Target: ribosome maturation factor RimP, from Bacillota.

Target sequence: MSKSIAKQALEIAAGHAKKMNIEVLDAEYVKEGNERYLRVYLYKPEGISVDDCEFVHKAIDKEIDDLDIRESYYLEVSSPGYDKNLRTEREFEIYMNSEVEVSLYKAMDNQKKFTGTLKDRDSENTTLLINDSLKIFDNKNIAKITRAFKL

Starting minibinder sequence: QKRPPIYFLRMKPAEDVPPAPVDPLKAVDRSKLSAPERLVARRVEQDLGGAKGVRIAGVEQVGEHTFHVTLADADGKKVQVFQVEQLVLER

The two are predicted to dock like this:
Amino acid sequence: MSKSIAKQALEIAAGHAKKMNIEVLDAEYVKEGNERYLRVYLYKPEGISVDDCEFVHKAIDKEIDDLDIRESYYLEVSSPGYDKNLRTEREFEIYMNSEVEVSLYKAMDNQKKFTGTLKDRDSENTTLLINDSLKIFDNKNIAKITRAFKL
Amino acid sequence: QKRPPIYFLRMKPAEDVPPAPVDPLKAVDRSKLSAPERLVARRVEQDLGGAKGVRIAGVEQVGEHTFHVTLADADGKKVQVFQVEQLVLER
Repeated sequence: MSKSIAKQALEIAAGHAKKMNIEVLDAEYVKEGNERYLRVYLYKPEGISVDDCEFVHKAIDKEIDDLDIRESYYLEVSSPGYDKNLRTEREFEIYMNSEVEVSLYKAMDNQKKFTGTLKDRDSENTTLLINDSLKIFDNKNIAKITRAFKL
Repeated sequence: QKRPPIYFLRMKPAEDVPPAPVDPLKAVDRSKLSAPERLVARRVEQDLGGAKGVRIAGVEQVGEHTFHVTLADADGKKVQVFQVEQLVLER
């Protein structure tokens, strides 16, 4: 079986979280600075509590250990932050009509970052409403899509 | 070696919180924060994802796992307190 660590963690967490009416939106195994993180992102419409995170963590802890990850890492169980890259079909469903920031590999109109309302996402394209006009981005040119924070 | 898990909940507006006694034009002096408050400040900065024109003007622990984080825009005209919950468990 050649599943990634992140995909295995996602499957493990989703199996347990479902019993607690908690959705697992995504998981990632990444290096940030000198530290590695295995992150599991939880979602409920009413919001995720510390107790929710603790329950999921305790439920998955042994199975995550059994993955025999060779590197040192932090296991993080949290709700998604504004820095979370939107990746899954479910995430695009949840955050449809929300403000997002699209970061591009290659500039369009001399800009690599665009902020607007998420209006559509399919297998090839992502569409934002920016200043009352729709702008369409080729998914292959999208490096990252995050929610936009505004005071 | 496995490290303690980190729980981080996203910010939400704090309800019925009076204006914090902070200078909205200055970033919080992190050398005056406790260790858990400094960790929250770093995680919130990371969570904001590079949002421009937003400054962390204050961090205050208000419960065992609960913090008030004061955010201000560049001009200090918009100031809002957010509730942040963070738990770091030792194993």

All structures here are predicted, and the binding outcomes are computed from them rather than measured.

Problem. Does P4V/L48W render the starting binder less effective at binding the target?

Solution. No, it is predicted to be about equally effective. Valine has the backbone NH that proline lacks, and binder V4 gains backbone hydrogen bonds with target Y73 and L75. In the binder's helix, W48 rests on target F149 as leucine does. The starting design remains the template, the best design so far, on which each variant is built.

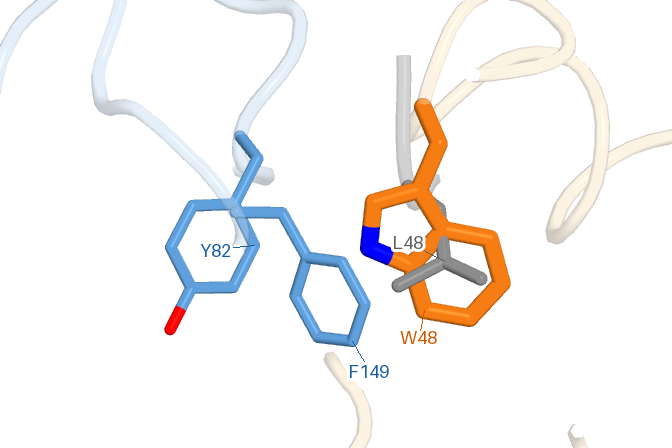
Binder L48W beside target Y82 and F149, with the old side chain gray, the new one orange and target residues blue. Each close-up shows one of several predicted models, with close polar atoms joined by dashes; the discussion ignores those that don't recur across predictions.

Problem. Assume I6M/L71K is introduced. Is binding predicted to drop?

Solution. Yes, it is predicted to drop sharply. In the template's strands, I6 lies against target Y74 and L71 against target F149. The variant cannot be placed reliably on the target. Burying a charged lysine may be costly, but neither substitution is tested alone.

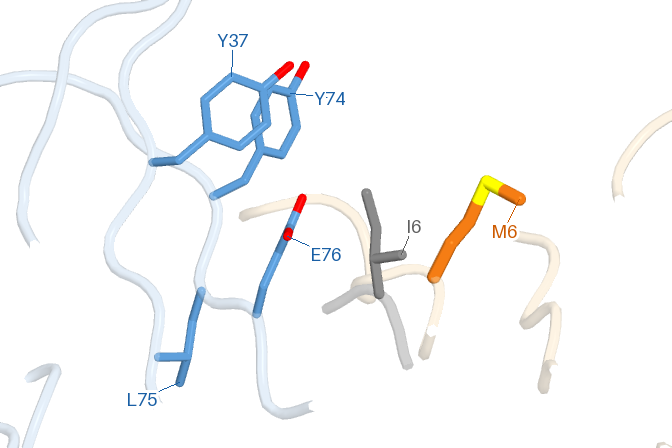
Binder I6M beside target Y37, Y74, L75 and E76.

Problem. What is K2R/P5A/Q46R likely to do to binding?

Solution. Likely enhance it. Binder Q46 only grazes the target, whereas R46 reaches from the helix to form salt bridges with target E32 and D83 and a hydrogen bond to Y41. Binder A5 keeps proline's contact with target H57, while binder R2 loses lysine's bridges to target D61 and D65. The credit cannot be divided, and all three substitutions enter the template.

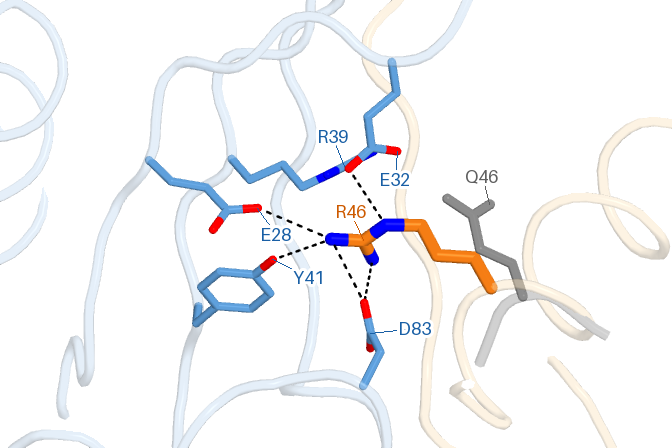
Binder Q46R beside target E32, R39, Y41 and D83.

Problem. Say what Y7M/R46Q/R91K does to affinity for the target.

Solution. It leaves predicted affinity about unchanged. Binder M7 covers target C53, E54 and H57 without tyrosine's hydrogen bond. Binder Q46 trades its salt bridges for a hydrogen bond to target E32, and binder K91 keeps only the bridge to target D61. This suggests that the bridges from binder R46 are dispensable.

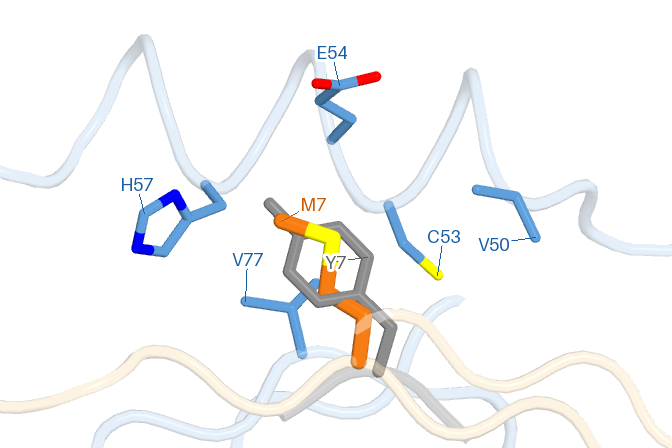
Binder Y7M beside target C53, E54 and H57.

Problem. Does the A5I/R46E variant hold onto the target as well as the template?

Solution. Yes, about as well in the prediction. The larger binder I5 reaches target L75 as well as H57, while binder E46 gives up arginine's bridges and scarcely meets target D83. Either the effects offset each other or neither matters much.

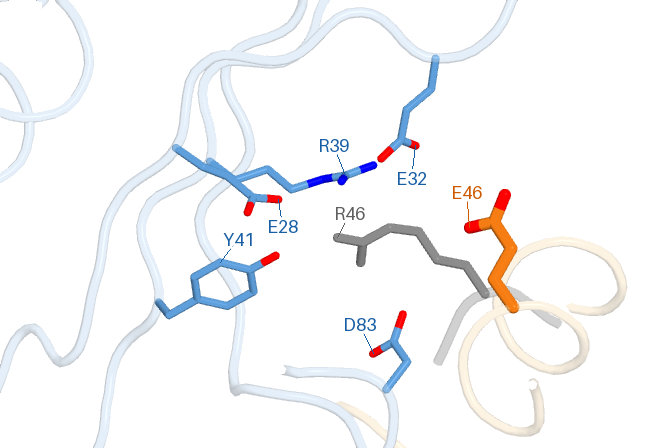
Binder R46E beside target E32, R39 and D83.

Problem. Could R3E/I6V weaken the interaction with the target?

Solution. Unlikely; it is expected to stay similar. Binder E3 keeps arginine's contact with target Y73, pairs with its backbone and also touches target Y74. The shorter binder V6 loses its contact with target Y74 and its backbone bonds to L75 and V77. The gain in the loop may balance the loss in the strand.

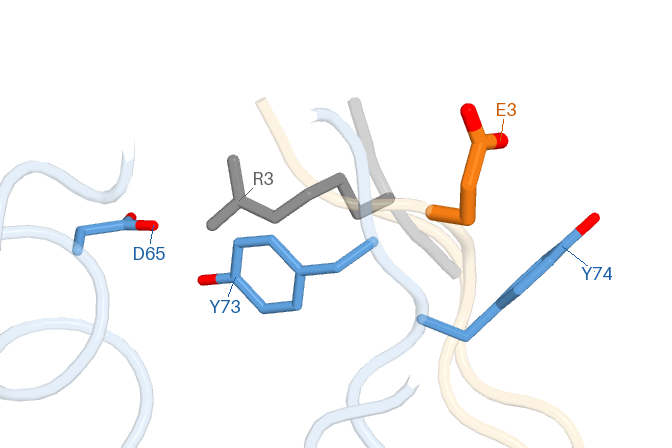
Binder R3E beside target D65, Y73 and Y74.

Problem. Does D47S/L89I make the binder less effective?

Solution. No, it is modelled as about equally effective. Binder S47 loses contact with target G81 but keeps the backbone bonds to Y82 and D83, which do not use the side chain. Binder I89 sits against target H57 as leucine does.

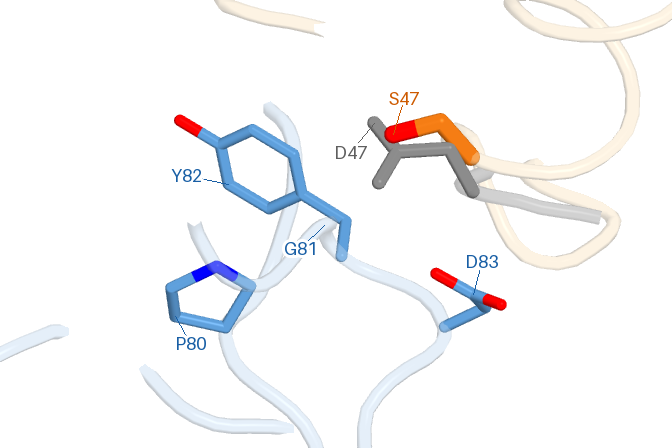
Binder D47S beside target G81, Y82 and D83.

Problem. Suppose A5V/L89G is introduced. Is binding predicted to fall?

Solution. No, it is predicted to stay level. Both binder strand positions touch target H57 in the template. Glycine removes that contact at position 89, while binder V5 keeps it and adds target L75, perhaps compensating.

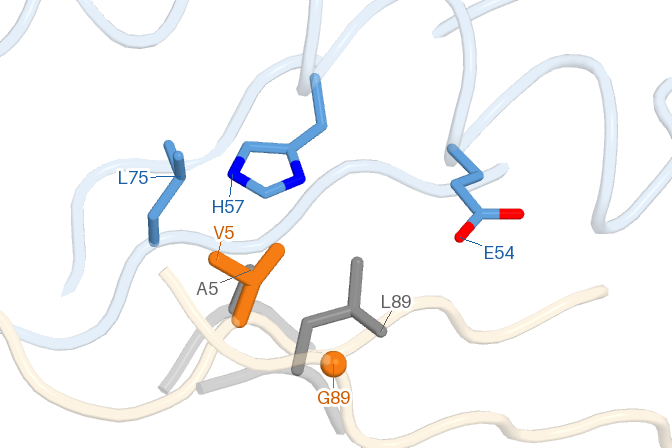
Binder A5V/L89G beside target E54, H57 and L75.

Problem. What is the likely effect of F8H/A72V/R91K on binding?

Solution. Little or none is predicted. Binder H8 preserves the backbone bond to target S79, and binder V72, like alanine, hardly reaches target L151. Binder K91 loses arginine's contacts, including bridges to target D61 and D65, so this terminal residue seems to contribute little.

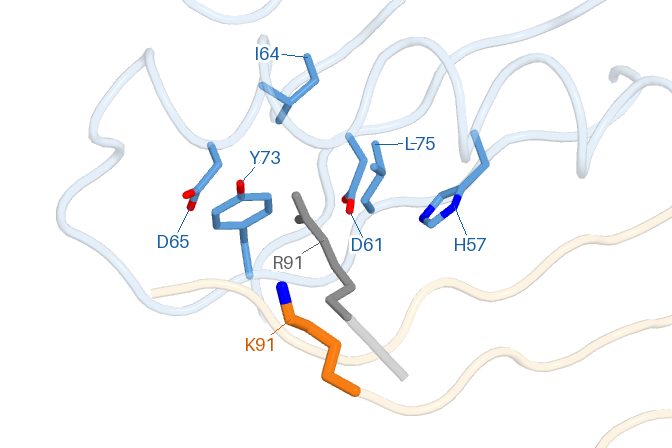
Binder R91K beside target D61, D65, Y73 and L75.

Problem. Say how A5L/Y7R/R91P affects affinity.

Solution. Computed affinity stays about the same. Binder L5 adds a nonpolar contact with target L75. Binder R7 still lies along target C53 and E54 but leaves H57, and binder P91 makes no lasting contact. Arginine's long stem may partly stand in for the tyrosine ring.

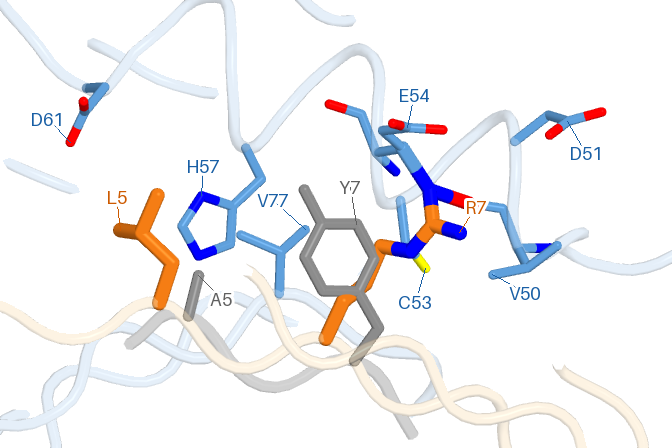
Binder Y7R and A5L beside target C53, E54 and H57.

Problem. Does the R3K/L9P variant grip the target as well as the template?

Solution. Yes, and it is predicted to grip better. Binder R3 touches only target Y73, whereas lysine extends across target S72, Y73 and Y74 and forms a salt bridge with E35. Binder P9 keeps leucine's contacts with target S49 and V50, though not I48, and binder F8 gains a backbone bond to target V77. Proline may steady the loop leaving the strand, although its effect is not isolated. Both substitutions join the template.

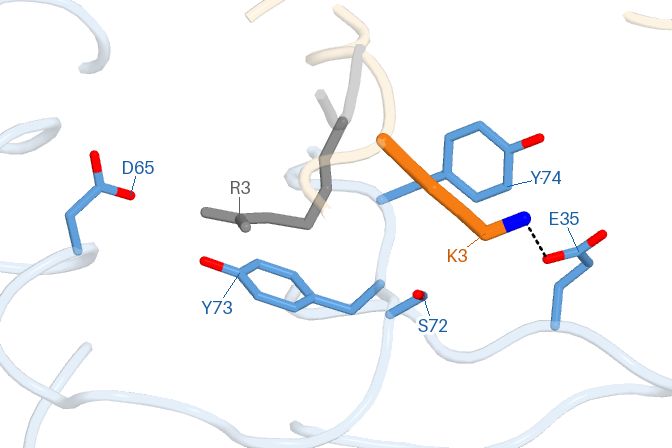
Binder R3K beside target E35, S72, Y73 and Y74.

Problem. Could K3R/F8I/L48H weaken the interaction?

Solution. Yes, it is predicted to weaken it greatly. The binder shifts, and its R3 bridges to target D61 instead of E35. Binder I8 touches target S78 but lacks phenylalanine's backbone bonds to V77 and S79, and binder I6 loses its bond to target L75. Binder H48 still meets target F149. Disrupted strand pairing is a plausible cause, though no single substitution can be blamed.

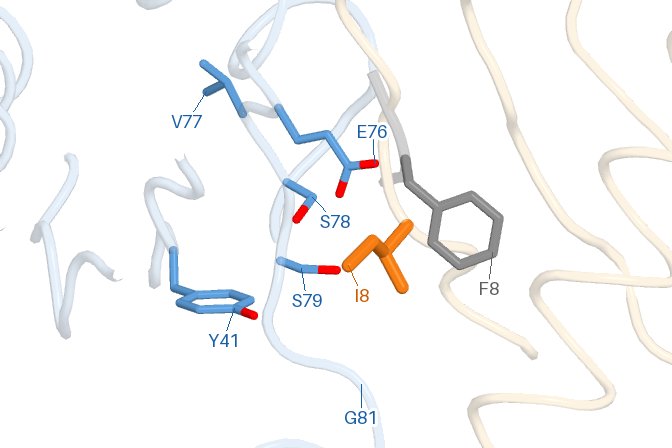
Binder F8I beside target V77, S78 and S79.

Problem. Does P4A/L87K render the binder less effective?

Solution. No, it is predicted to be more effective. Binder A4 keeps proline's contact with target Y74 and backbone bond to L75, while binder K87 largely withdraws from target V50. These local contacts do not explain the gain. It may come from the binder's N-terminus, where Q1 now pairs with the backbone of target Y73 and binder R2 settles against target Y73 and L75. This variant becomes the template.

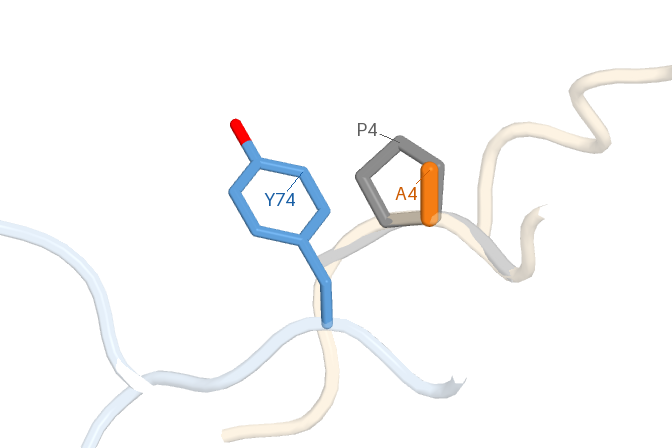
Binder P4A beside target Y74.

Problem. Assume R2N/I6L/D47Y is introduced. Is binding predicted to decline?

Solution. No, it is predicted to hold steady. Binder N2 loses the salt bridge to target D61. Binder L6 leans on target E76 instead of Y74, with its backbone pairing intact. Binder Y47 lies against target G81 and Y82 but drops the backbone bond to D83. These exchanges appear to even out.

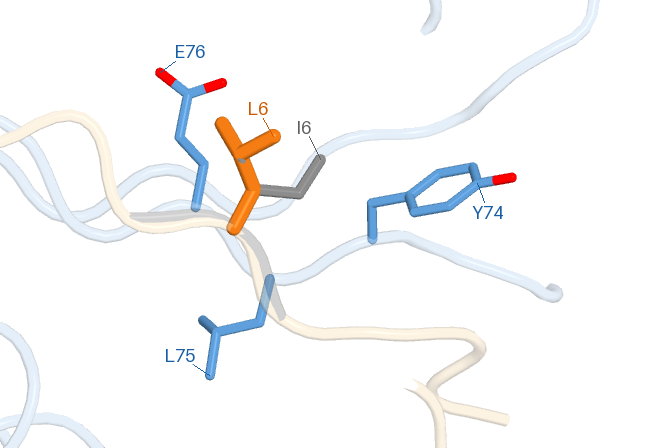
Binder I6L beside target Y74, L75 and E76.

Problem. What is Y7N/R10H/D73L likely to do to binding?

Solution. It is expected to diminish it severely. The small, polar binder N7 loses tyrosine's packing and hydrogen bond with target H57. Binder H10 moves from target E46 and G47 to S79 and G81, and binder P9 loses its backbone pairing with target S79. These changes may outweigh the new contact of binder L73 with target L151. Losing target H57 is probably not the whole story, since the Y7R variant tolerates that.

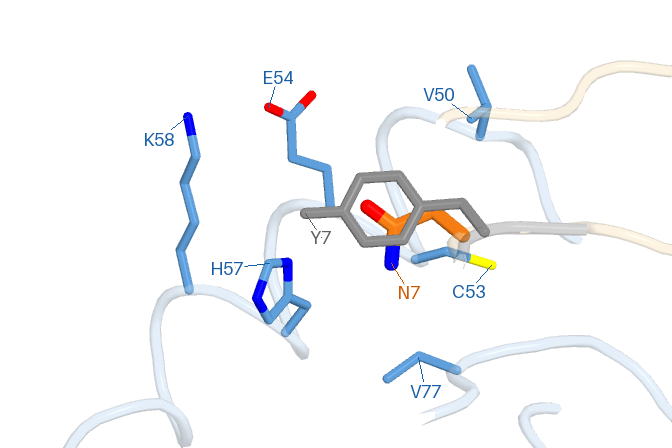
Binder Y7N beside target C53, E54 and H57.

Problem. Say what Q1I/I6Y does to affinity for the target.

Solution. It lowers predicted affinity by a wide margin. Binder I1 adds backbone bonds to target I69 and E71, and binder Y6 keeps isoleucine's contacts while adding target E76. However, binder K3 no longer rests on target Y73, nor binder A5 on target H57. The segment may be seated less well, but the contacts do not clearly explain so large a loss.

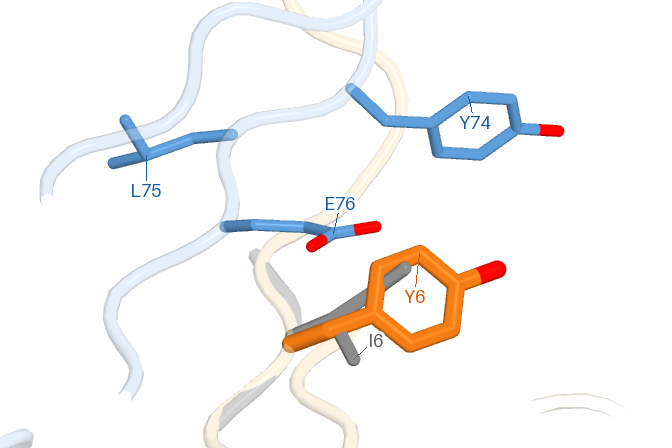
Binder I6Y beside target Y74, L75 and E76.

Problem. Does the P9L/D47E variant hold onto the target as well as the template?

Solution. No, it is predicted to hold on less well. In this template, P9 nestles among target I48, S49, V50 and C53 and hydrogen-bonds through its backbone to target S79. Leucine loses the contacts with C53 and S79. Binder E47 gains packing along target G81, Y82 and D83. Together with R3K/L9P, this suggests a preference for proline, though neither variant isolates it.

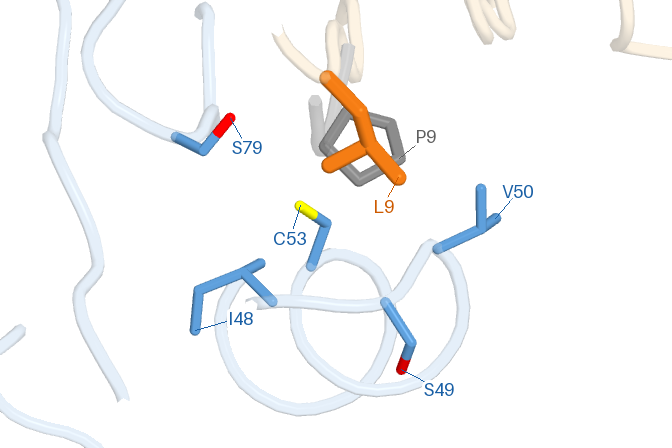
Binder P9L beside target I48, V50, C53 and S79.

Problem. Could A4W/I6L weaken the interaction with the target?

Solution. Yes, a large weakening is predicted. Binder W4 keeps alanine's contacts with target Y74 and L75, and binder L6 again exchanges target Y74 for E76, so the contacts explain little. Because I6L is tolerated in R2N/I6L/D47Y, suspicion falls on the bulky tryptophan, alone or combined with leucine.

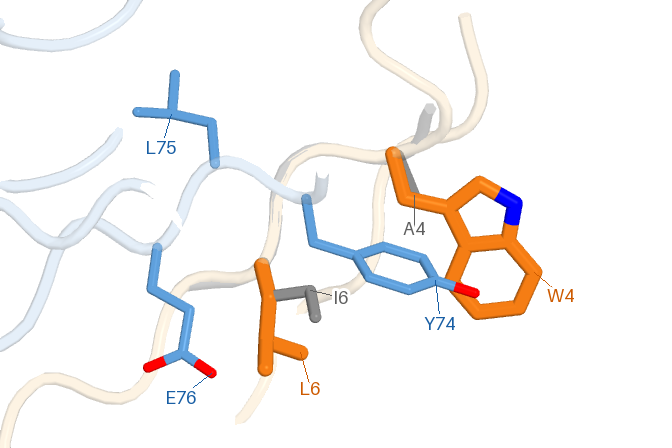
Binder I6L and A4W beside target Y74, L75 and E76.

The best design carries K2R/R3K/P4A/P5A/L9P/Q46R/L87K. It has a confidently modelled interface and is predicted to bind far better than the starting design.

Final sequence: QRKAAIYFPRMKPAEDVPPAPVDPLKAVDRSKLSAPERLVARRVERDLGGAKGVRIAGVEQVGEHTFHVTLADADGKKVQVFQVEQKVLER

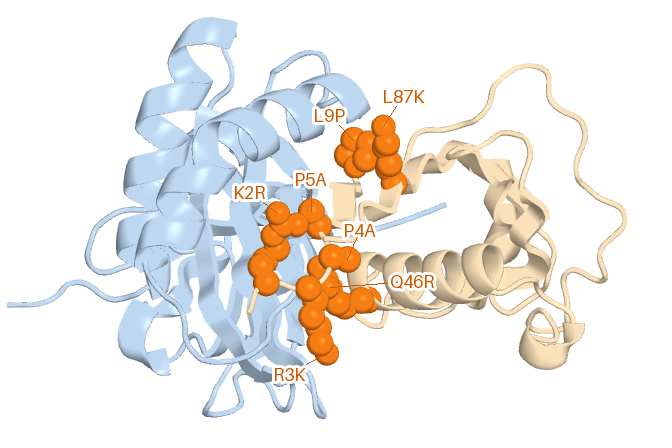
The final complex, with the target pale blue, the binder pale orange and side chains that differ from the start as orange spheres.

The predictions favor a binder whose N-terminal segment pairs, backbone to backbone, with target Y73, L75, V77 and S79. The preferred binder side chains are lysine at 3 near target E35, a small residue at 4 and a medium aliphatic one at 6 against target Y74, tyrosine or another long residue at 7 along the target helix, phenylalanine at 8, and proline at 9 beside target V50.

Beyond that segment, the favored design surrounds target F149 and L151 with nonpolar binder residues, including L48, V54, L71 and F82, and bonds the backbone of binder position 47 to target Y82 and D83. Binder positions 5, 46, 89 and 91 accept varied side chains, and the salt bridges from 46 and 91 appear optional.

The predictions disfavor variants that put large aromatics at binder position 4 or 6, disturb the pairing around positions 7 to 10, or place a charge at position 71. Each of these changes comes with other substitutions, so the preferences for individual positions remain inferences.